# Side-chain changes in a nanobody designed against a glyoxalase

The target was a glyoxalase from Gammaproteobacteria.

Target sequence: MREQAENFVMHLLVEDVDAWHRHLSESGLTERFAVRMGDLVDQPWGMREFVLFDPSGVLWHIAQNI

Starting nanobody (numbered sequentially along the chain): QVQLVESGGGLVQAGGSLRLSCAASGRTAYIYDMGWFRQAPGKERDIVAAITRNGELTYYADSVKGRFTISRDNAKNTVYLQMNSLKPEDTAVYYCNAAYYDLLNGRYGYSWGQGTQVTVSS

Folding the sequences together gives this model.
Amino acid sequence: MREQAENFVMHLLVEDVDAWHRHLSESGLTERFAVRMGDLVDQPWGMREFVLFDPSGVLWHIAQNI
Amino acid sequence: QVQLVESGGGLVQAGGSLRLSCAASGRTAYIYDMGWFRQAPGKERDIVAAITRNGELTYYADSVKGRFTISRDNAKNTVYLQMNSLKPEDTAVYYCNAAYYDLLNGRYGYSWGQGTQVTVSS
Repeated sequence: MREQAENFVMHLLVEDVDAWHRHLSESGLTERFAVRMGDLVDQPWGMREFVLFDPSGVLWHIAQNI
Repeated sequence: QVQLVESGGGLVQAGGSLRLSCAASGRTAYIYDMGWFRQAPGKERDIVAAITRNGELTYYADSVKGRFTISRDNAKNTVYLQMNSLKPEDTAVYYCNAAYYDLLNGRYGYSWGQGTQVTVSS
């Protein structure tokens, strides 16, 4: 991966984004680490995704091709 | 390509306020995440605040929580940083950043502004 200071956005492509969203929502991670997580959305470029900020401020897009 | 233009920096006394603006322009179809970073002399560039496209999620560095507020106006493709209760340690060059999707090339892109100086005097 490139230098951490250049981008705050990371992309993770998964096979089942709905399962990932449910698992992370149920894990207690958001409460334990003050991690904030968004709702699933279908983007106009053919991705279904949700986002979350990790504790260091990196914004993750967790997405599935649809 | 997305171009970012910051404004609103300047010199202010400790305890004062400033509002930064960053207008995004270009032919890119979708600008989704926007944020503010800062770099003080001799330091690395650090995230200050970030906001998602629909505004539901925000992030603030611990050093600015409760004092700074990020917001955006998607009709203008503009992100704002309201900085209240400013301290000398907030002195830095503030950079706007945006993540976008380029529909013509089918890929993600990122843009940085040229930066705006904020100086907080005691």

Binding was never measured; every structure and outcome below came from computational prediction.

## 1. Asp33→Gln, Tyr108→Asp and Tyr110→Phe

The binder's Asp33 packed against target Phe8, Val9 and Leu59 and hydrogen-bonded to His61. Its Tyr108 and Tyr110 hydrogen-bonded to target Trp45 and His11, respectively. By the model's reckoning, this variant was a weaker binder than the starting design, which remained the current lead. It could not be placed reliably on the target, and no single change could be blamed.

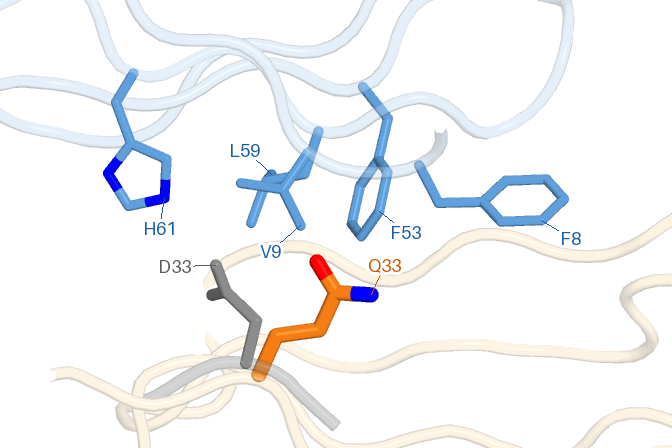
Asp33→Gln near target Phe8, Val9, Leu59 and His61, with the old side chain gray, the new one orange and target residues blue. Only one of the repeated predictions is pictured each time, with dashes for its possible hydrogen bonds; the text goes by what most predictions agree on, which may be fewer bonds.

## 2. Asp33→Pro

Here only the binder's Asp33, the CDR1 partner of target His61, was changed. The binder bearing proline was predicted to underperform the current lead, and its position on the target was uncertain. Proline cannot supply the side-chain hydrogen bond and restricts the backbone, either of which might explain the loss.

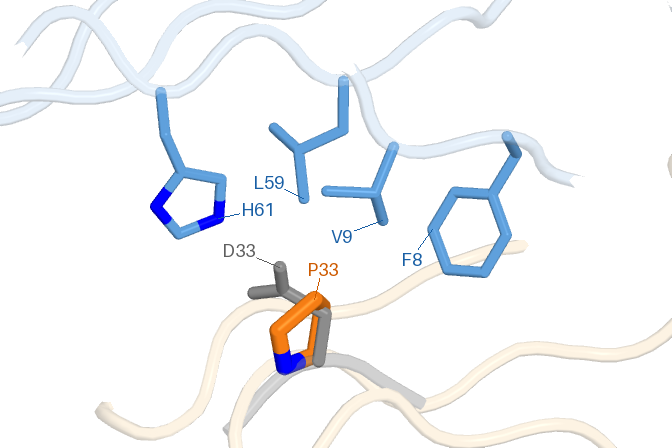
Asp33→Pro overlaid on the earlier pose, near target Leu59 and His61.

## 3. Gly106→Tyr

The binder's Gly106, in CDR3, had no stable target contact. Benchmarked against the current lead, the Gly106→Tyr variant ranked about equally for predicted binding and was not kept. The tyrosine also stayed clear of the target, which probably explained the tolerance, although binder Tyr108 gained packing against target Trp45.

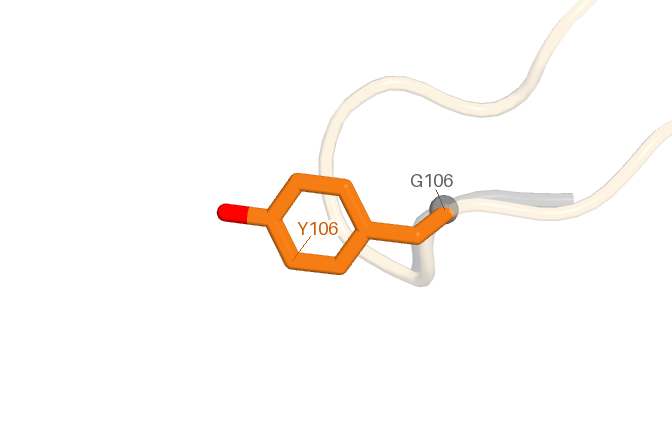
Gly106→Tyr, with no target residue close enough to draw.

## 4. Tyr59→Arg, Tyr101→Asn and Tyr110→Asp

The binder's Tyr59 lay against target Phe53, Ser56 and Gly57, its Tyr101 against Trp45, and its Tyr110 against Asn7 and Val9. The model judged this variant a weaker binder than the current lead and found no dependable binding geometry. Losing several aromatic surfaces together may have been too costly.

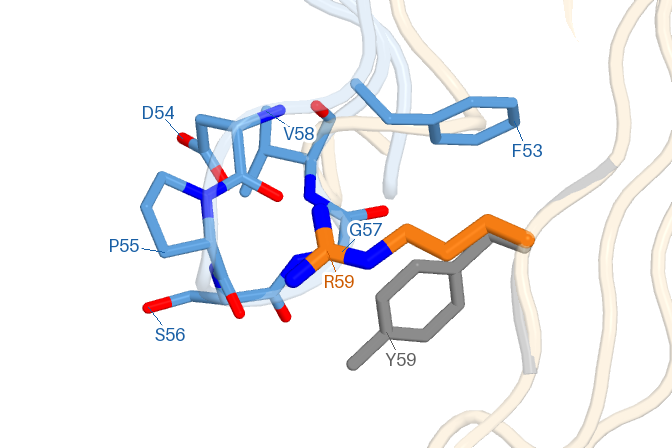
Tyr59→Arg overlaid on the earlier pose, near target Phe53, Ser56 and Gly57.

## 5. Thr58→Asp, Asn97→Ile and Tyr101→Ala

The binder's Thr58 grazed target Arg36 and Phe53, while its Asn97 met Phe8 and its Tyr101 met Trp45. The binder bearing these changes was predicted to perform much like the current lead and was set aside. Asp58 formed a salt bridge and a backbone hydrogen bond with target Arg36, Ile97 added target Ala5, and Ala101 still reached Trp45. Binder Tyr110 lost its bond to target His11, so gains and losses may have cancelled.

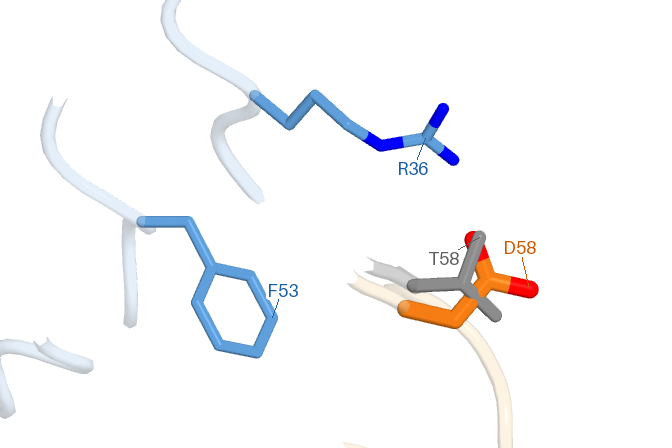
Thr58→Asp beside target Arg36 and Phe53.

## 6. Ala99→Asn

The binder's Ala99, in CDR3, rested against target Val9. Compared with the current lead, the Ala99→Asn variant ranked higher for predicted binding and replaced it. Asparagine kept that contact and hydrogen-bonded to target Asn7, which a methyl group cannot do. This may have helped offset binder Tyr110 losing its bond to target His11.

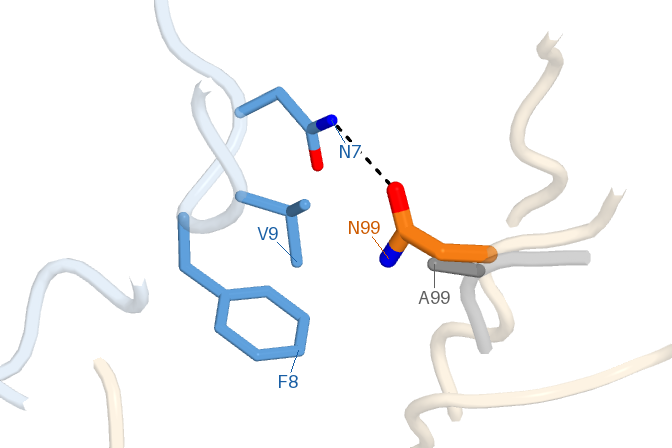
Ala99→Asn beside target Asn7, Phe8 and Val9.

## 7. Gly35→Phe

The binder's Gly35, in CDR1, only brushed target Phe8. By the model's reckoning, the Gly35→Phe variant was a stronger binder than the current lead, and it was carried forward. The ring packed against target Val9 and Leu59, probably covering hydrophobic surface that glycine could not reach, although some neighbouring contacts were lost.

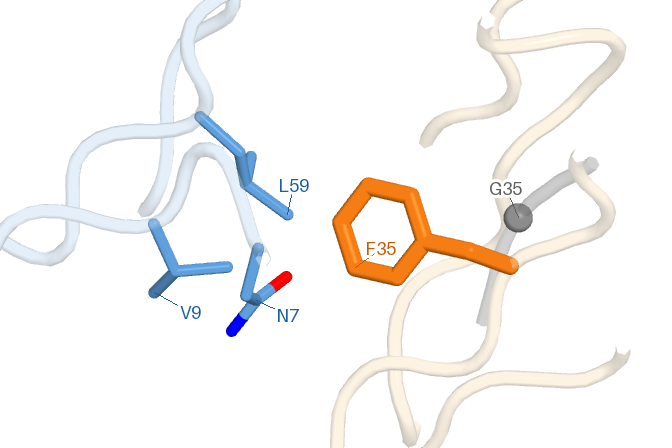
Gly35→Phe beside target Asn7, Val9 and Leu59.

## 8. Thr52→Asp, Glu56→Tyr and Leu57→Asn

In the binder's CDR2, Thr52 touched target Leu59, Glu56 touched Gly38, and Leu57 lay across Arg36, Met37, Gly38, Val51 and Phe53. The binder bearing these changes was predicted to underperform the current lead by a wide margin, with no trustworthy placement. Aspartate and asparagine were probably ill suited to this largely nonpolar surface.

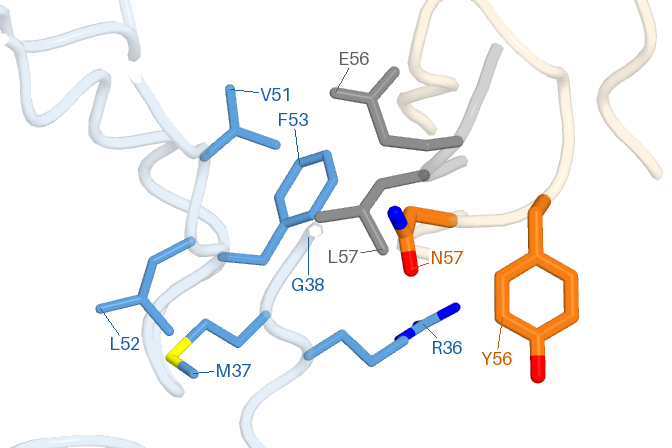
Leu57→Asn and Glu56→Tyr near target Met37, Gly38, Val51 and Phe53.

## 9. Asp33→Lys, Asn97→Leu and Tyr101→Ser

The binder's Asp33 contacted target Leu59 and His61, its Tyr101 contacted Trp45, and its Asn97 now had no lasting partner. Benchmarked against the current lead, this variant ranked far lower for predicted binding and could not be positioned with confidence. Charge reversal beside target His61 was the likeliest cause, since positions 97 and 101 had tolerated comparable changes in variant 5.

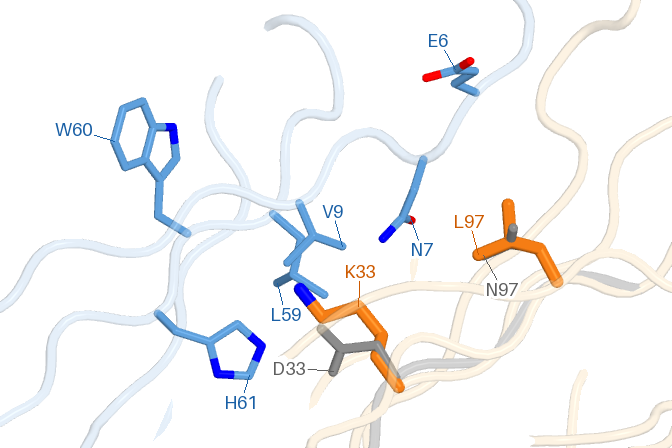
Asp33→Lys and Asn97→Leu overlaid on the earlier pose, near target Val9, Leu59 and His61.

## 10. Phe35→Gly, Arg53→Trp and Tyr110→Asn

The binder's Phe35 covered target Val9 and Leu59, its Arg53 hydrogen-bonded to Gln43, and its Tyr110 skimmed Asn7. The model rated this variant about as good a binder as the current lead, which was retained. Gly35 gave up the ring's packing, but Trp53 reached target Val41, Asn110 met target Asn7, and binder Asp33 regained target Phe8 and Val9. These contacts may have compensated.

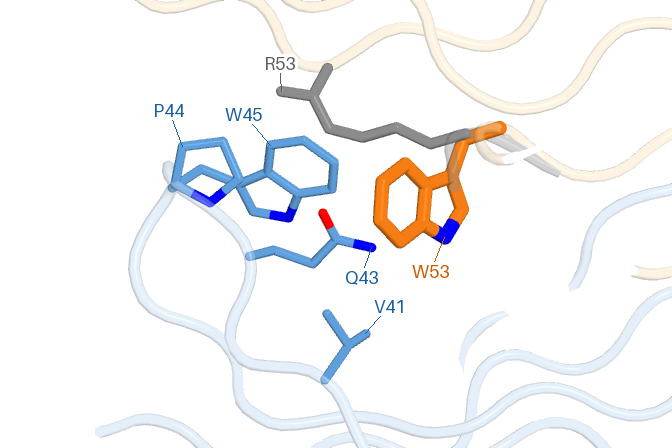
Arg53→Trp near target Val41, Gln43 and Trp45.

## 11. Tyr30→Val, Thr58→Ser and Tyr108→Val

The binder's Tyr30 packed against target Pro44 and Trp45, and its Thr58 made a backbone hydrogen bond to Arg36. Its Tyr108 lay on target His11 and hydrogen-bonded to Trp45. The binder bearing these changes was predicted to fall far short of the current lead. Ser58 kept its bond, but Val30 lost target Pro44 and Val108 lost the bond to Trp45, suggesting that valine was too short at one or both sites.

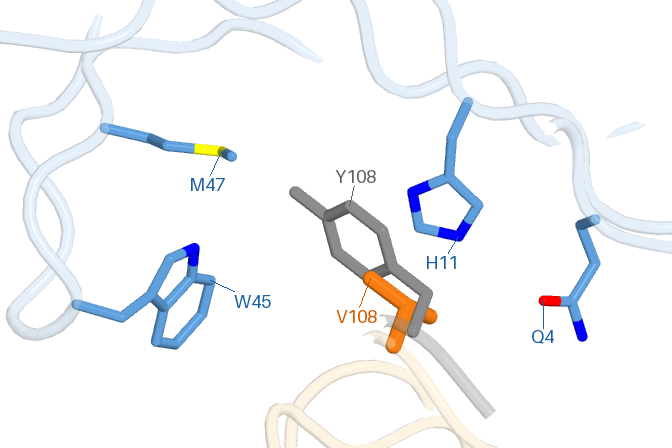
Tyr108→Val near target His11, Trp45 and Met47.

## 12. Tyr30→Pro, Leu57→Gly and Tyr108→Arg

The binder's Tyr30 and Tyr108 both contacted target Trp45, while its Leu57 covered the patch around Met37 and Phe53. Set against the current lead, this variant ranked lower for predicted binding. Pro30 retained only target Trp45, Arg108 packed against and hydrogen-bonded to target His11, and Gly57 hardly reached target Phe53. The lost leucine packing was a plausible cause.

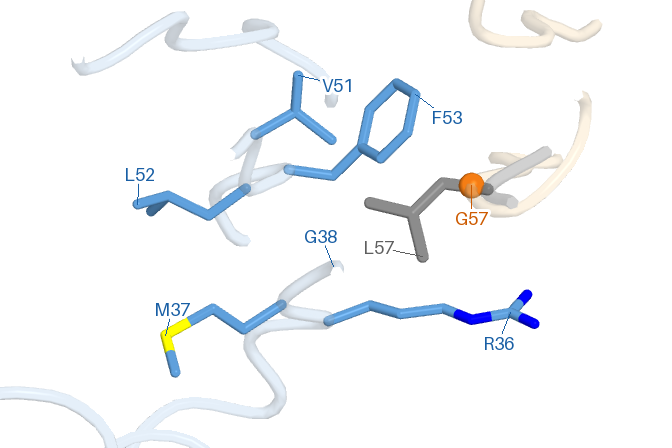
Leu57→Gly near target Arg36, Met37, Val51 and Phe53.

## 13. Ala29→Phe

The binder's Ala29, in CDR1, had no persistent target contact. By the model's reckoning, the Ala29→Phe variant was roughly as good a binder as the current lead, and it was not adopted. Phenylalanine found no partner either. Binder Tyr30 left target Pro44 and Trp45 without evident cost, suggesting that this packing was dispensable.

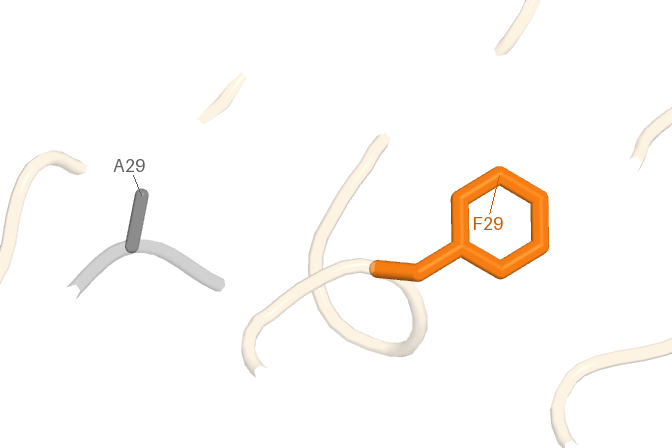
Ala29→Phe with the old binder overlaid on the new pose and no target residue in range.

## 14. Tyr32→Lys, Tyr59→Arg and Tyr108→Arg

The binder's Tyr32 hydrogen-bonded to target His11 and touched Trp45 and His61. Its Tyr59 lay on target Phe53 and Gly57, and its Tyr108 bridged His11 and Trp45. The binder bearing these changes was predicted to outperform the current lead and succeeded it. Lys32 kept the packing, Arg108 hydrogen-bonded to target His11, and Arg59 added a bond to the target's Gly57 backbone. Long side chains with polar tips may have suited these sites, although no contribution was isolated.

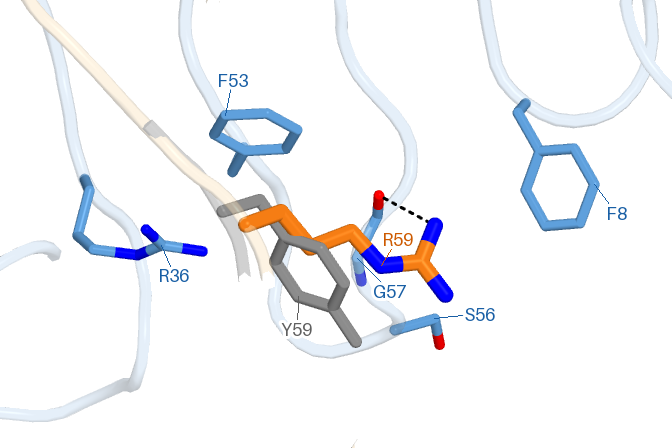
Tyr59→Arg near target Phe53, Ser56 and Gly57.

## 15. Thr58→Pro

The binder's Thr58 hydrogen-bonded through its backbone to target Arg36. Benchmarked against the current lead, the Thr58→Pro variant ranked lower for predicted binding. The bond survived, but binder Arg53 lost target Pro44, and binder Glu56 lost target Gly38 and Asp39. Proline may have distorted CDR2.

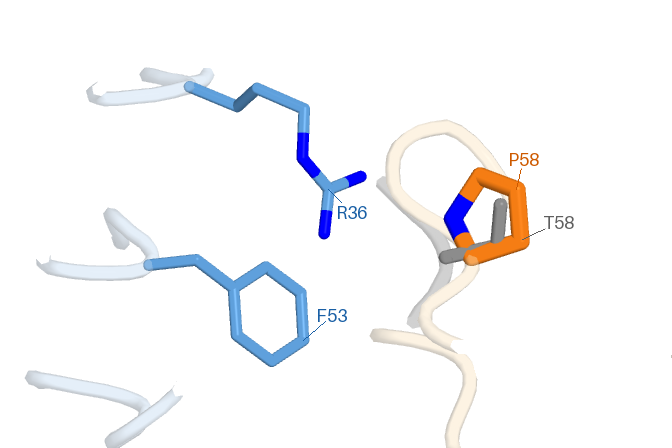
Thr58→Pro beside target Arg36 and Phe53.

## 16. Glu56→His, Gly106→Tyr and Arg108→Tyr

The binder's Glu56 touched target Gly38 and hydrogen-bonded to the Asp39 backbone, close to that residue's negative charge. Its Gly106 had no partner, and its Arg108 bonded to target His11. The model judged this variant a stronger binder than the current lead, and all three changes were kept. His56 and Tyr106 made no stable contacts, Tyr108 packed against target His11, and binder Lys32 took over the hydrogen bond. Relief of repulsion from target Asp39 may have contributed.

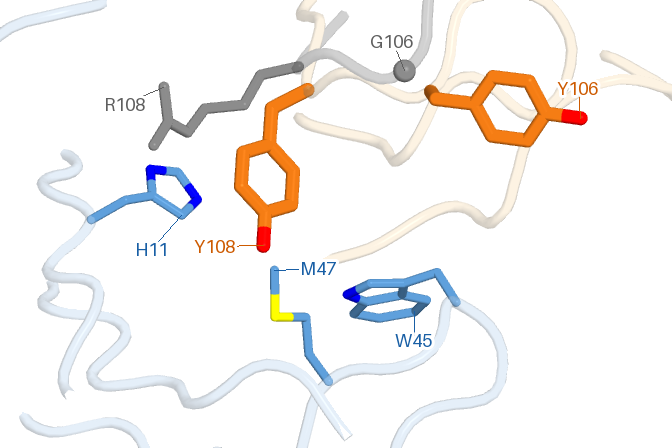
Arg108→Tyr and Gly106→Tyr, with target His11, Trp45 and Met47.

## 17. Tyr30→Thr, Arg53→Val and Tyr110→Arg

The binder's Tyr30 met target Pro44 and Trp45, its Arg53 bonded to Gln43 and lay on Trp45, and its Tyr110 now hydrogen-bonded to Glu6. The binder bearing these changes was predicted to underperform the current lead substantially. Thr30 kept only target Trp45, Val53 scarcely reached the target, and Arg110 engaged target Phe8 and the Ala5 backbone instead of Glu6. The lost contacts at positions 53 and 110 may both have mattered.

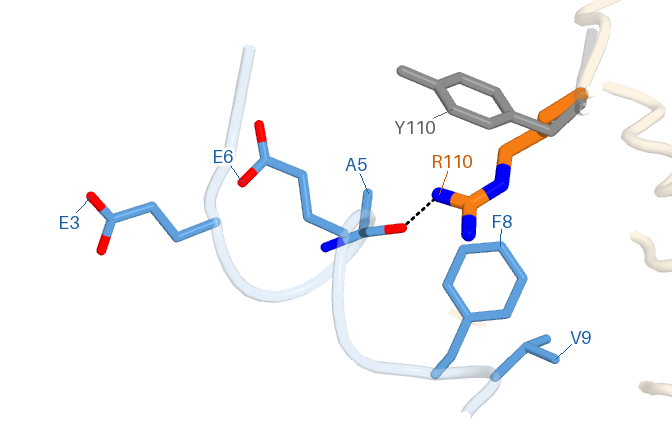
Tyr110→Arg near target Ala5, Glu6 and Phe8.

## 18. Arg59→Tyr, Leu103→Arg and Tyr110→Asp

The binder's Arg59 and Tyr110 hydrogen-bonded to the target's Gly57 backbone and Glu6, respectively, while its Leu103 had no steady partner. Measured against the current lead in the model, this variant ranked far lower for binding. Tyr59 packed against target Phe53 and Gly57 without the bond, and Arg103 made no lasting contact. Asp110 sat near target Glu6, probably replacing attraction with repulsion.

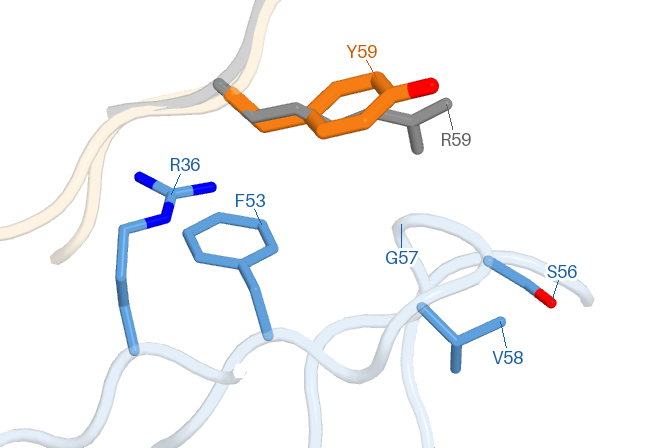
Arg59→Tyr near target Phe53, Ser56 and Gly57.

## 19. Asn99→Ala

By this stage the binder's Asn99 only grazed target Val9. By the model's reckoning, the Asn99→Ala variant was a much weaker binder than the current lead. Alanine made no stable contact, and binder Tyr110 lost its hydrogen bond to target Glu6. Direct contacts did not explain so large an effect; asparagine may have helped to organize CDR3.

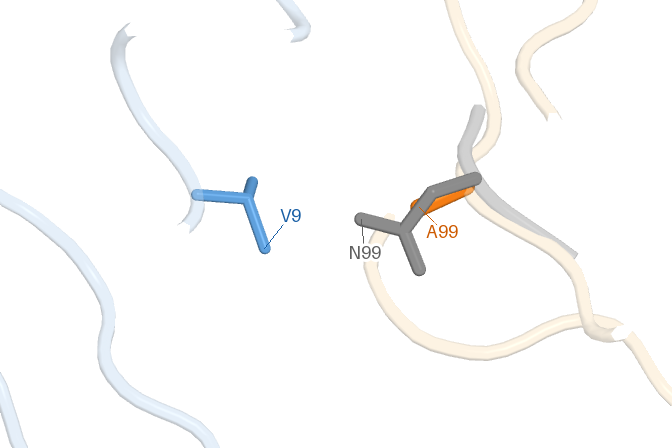
Asn99→Ala beside target Val9.

## The final design and the target's preferences

Variant 16 was the best design, with a confidently modelled interface and far better predicted binding than the start. It carried Tyr32→Lys, Gly35→Phe, Glu56→His, Tyr59→Arg, Ala99→Asn and Gly106→Tyr.

Final sequence: QVQLVESGGGLVQAGGSLRLSCAASGRTAYIKDMFWFRQAPGKERDIVAAITRNGHLTRYADSVKGRFTISRDNAKNTVYLQMNSLKPEDTAVYYCNANYYDLLNYRYGYSWGQGTQVTVSS

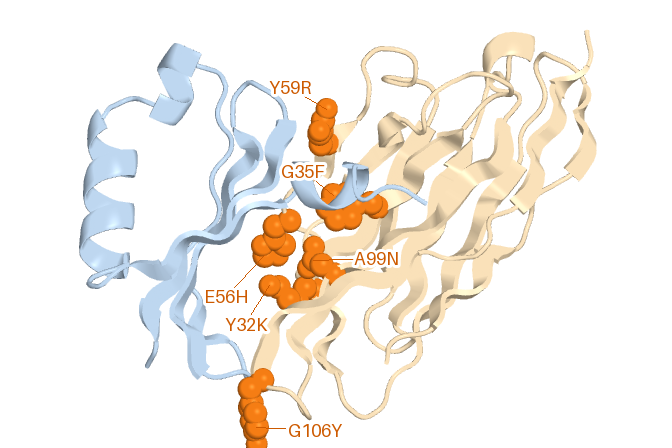
The final complex, with the target pale blue, the binder pale orange and side chains differing from the start as orange spheres.

The predictions favored hydrophobic cover for the target's nonpolar surface, with binder Phe35 on target Phe8 and Val9, and binder Leu57 on target Met37 and Phe53. Single changes supported Phe35, Asn99 and, at least over proline, Asp33, the partner of target His61.

Evidence from combined changes favored long side chains able to hydrogen-bond: binder Lys32 at target His11, binder Arg59 at the target's Gly57 backbone, and binder Tyr110 at target Glu6. It also favored a large residue at binder position 53, near target Gln43, and tyrosine or arginine at 108, against target His11.

The predictions argued against proline at binder positions 33 and 58 and alanine at 99. Less directly, they disfavored small or polar replacements for binder Leu57, and acidic residues at 56 and 110, where the target presented its own negative charges at Asp39 and Glu6.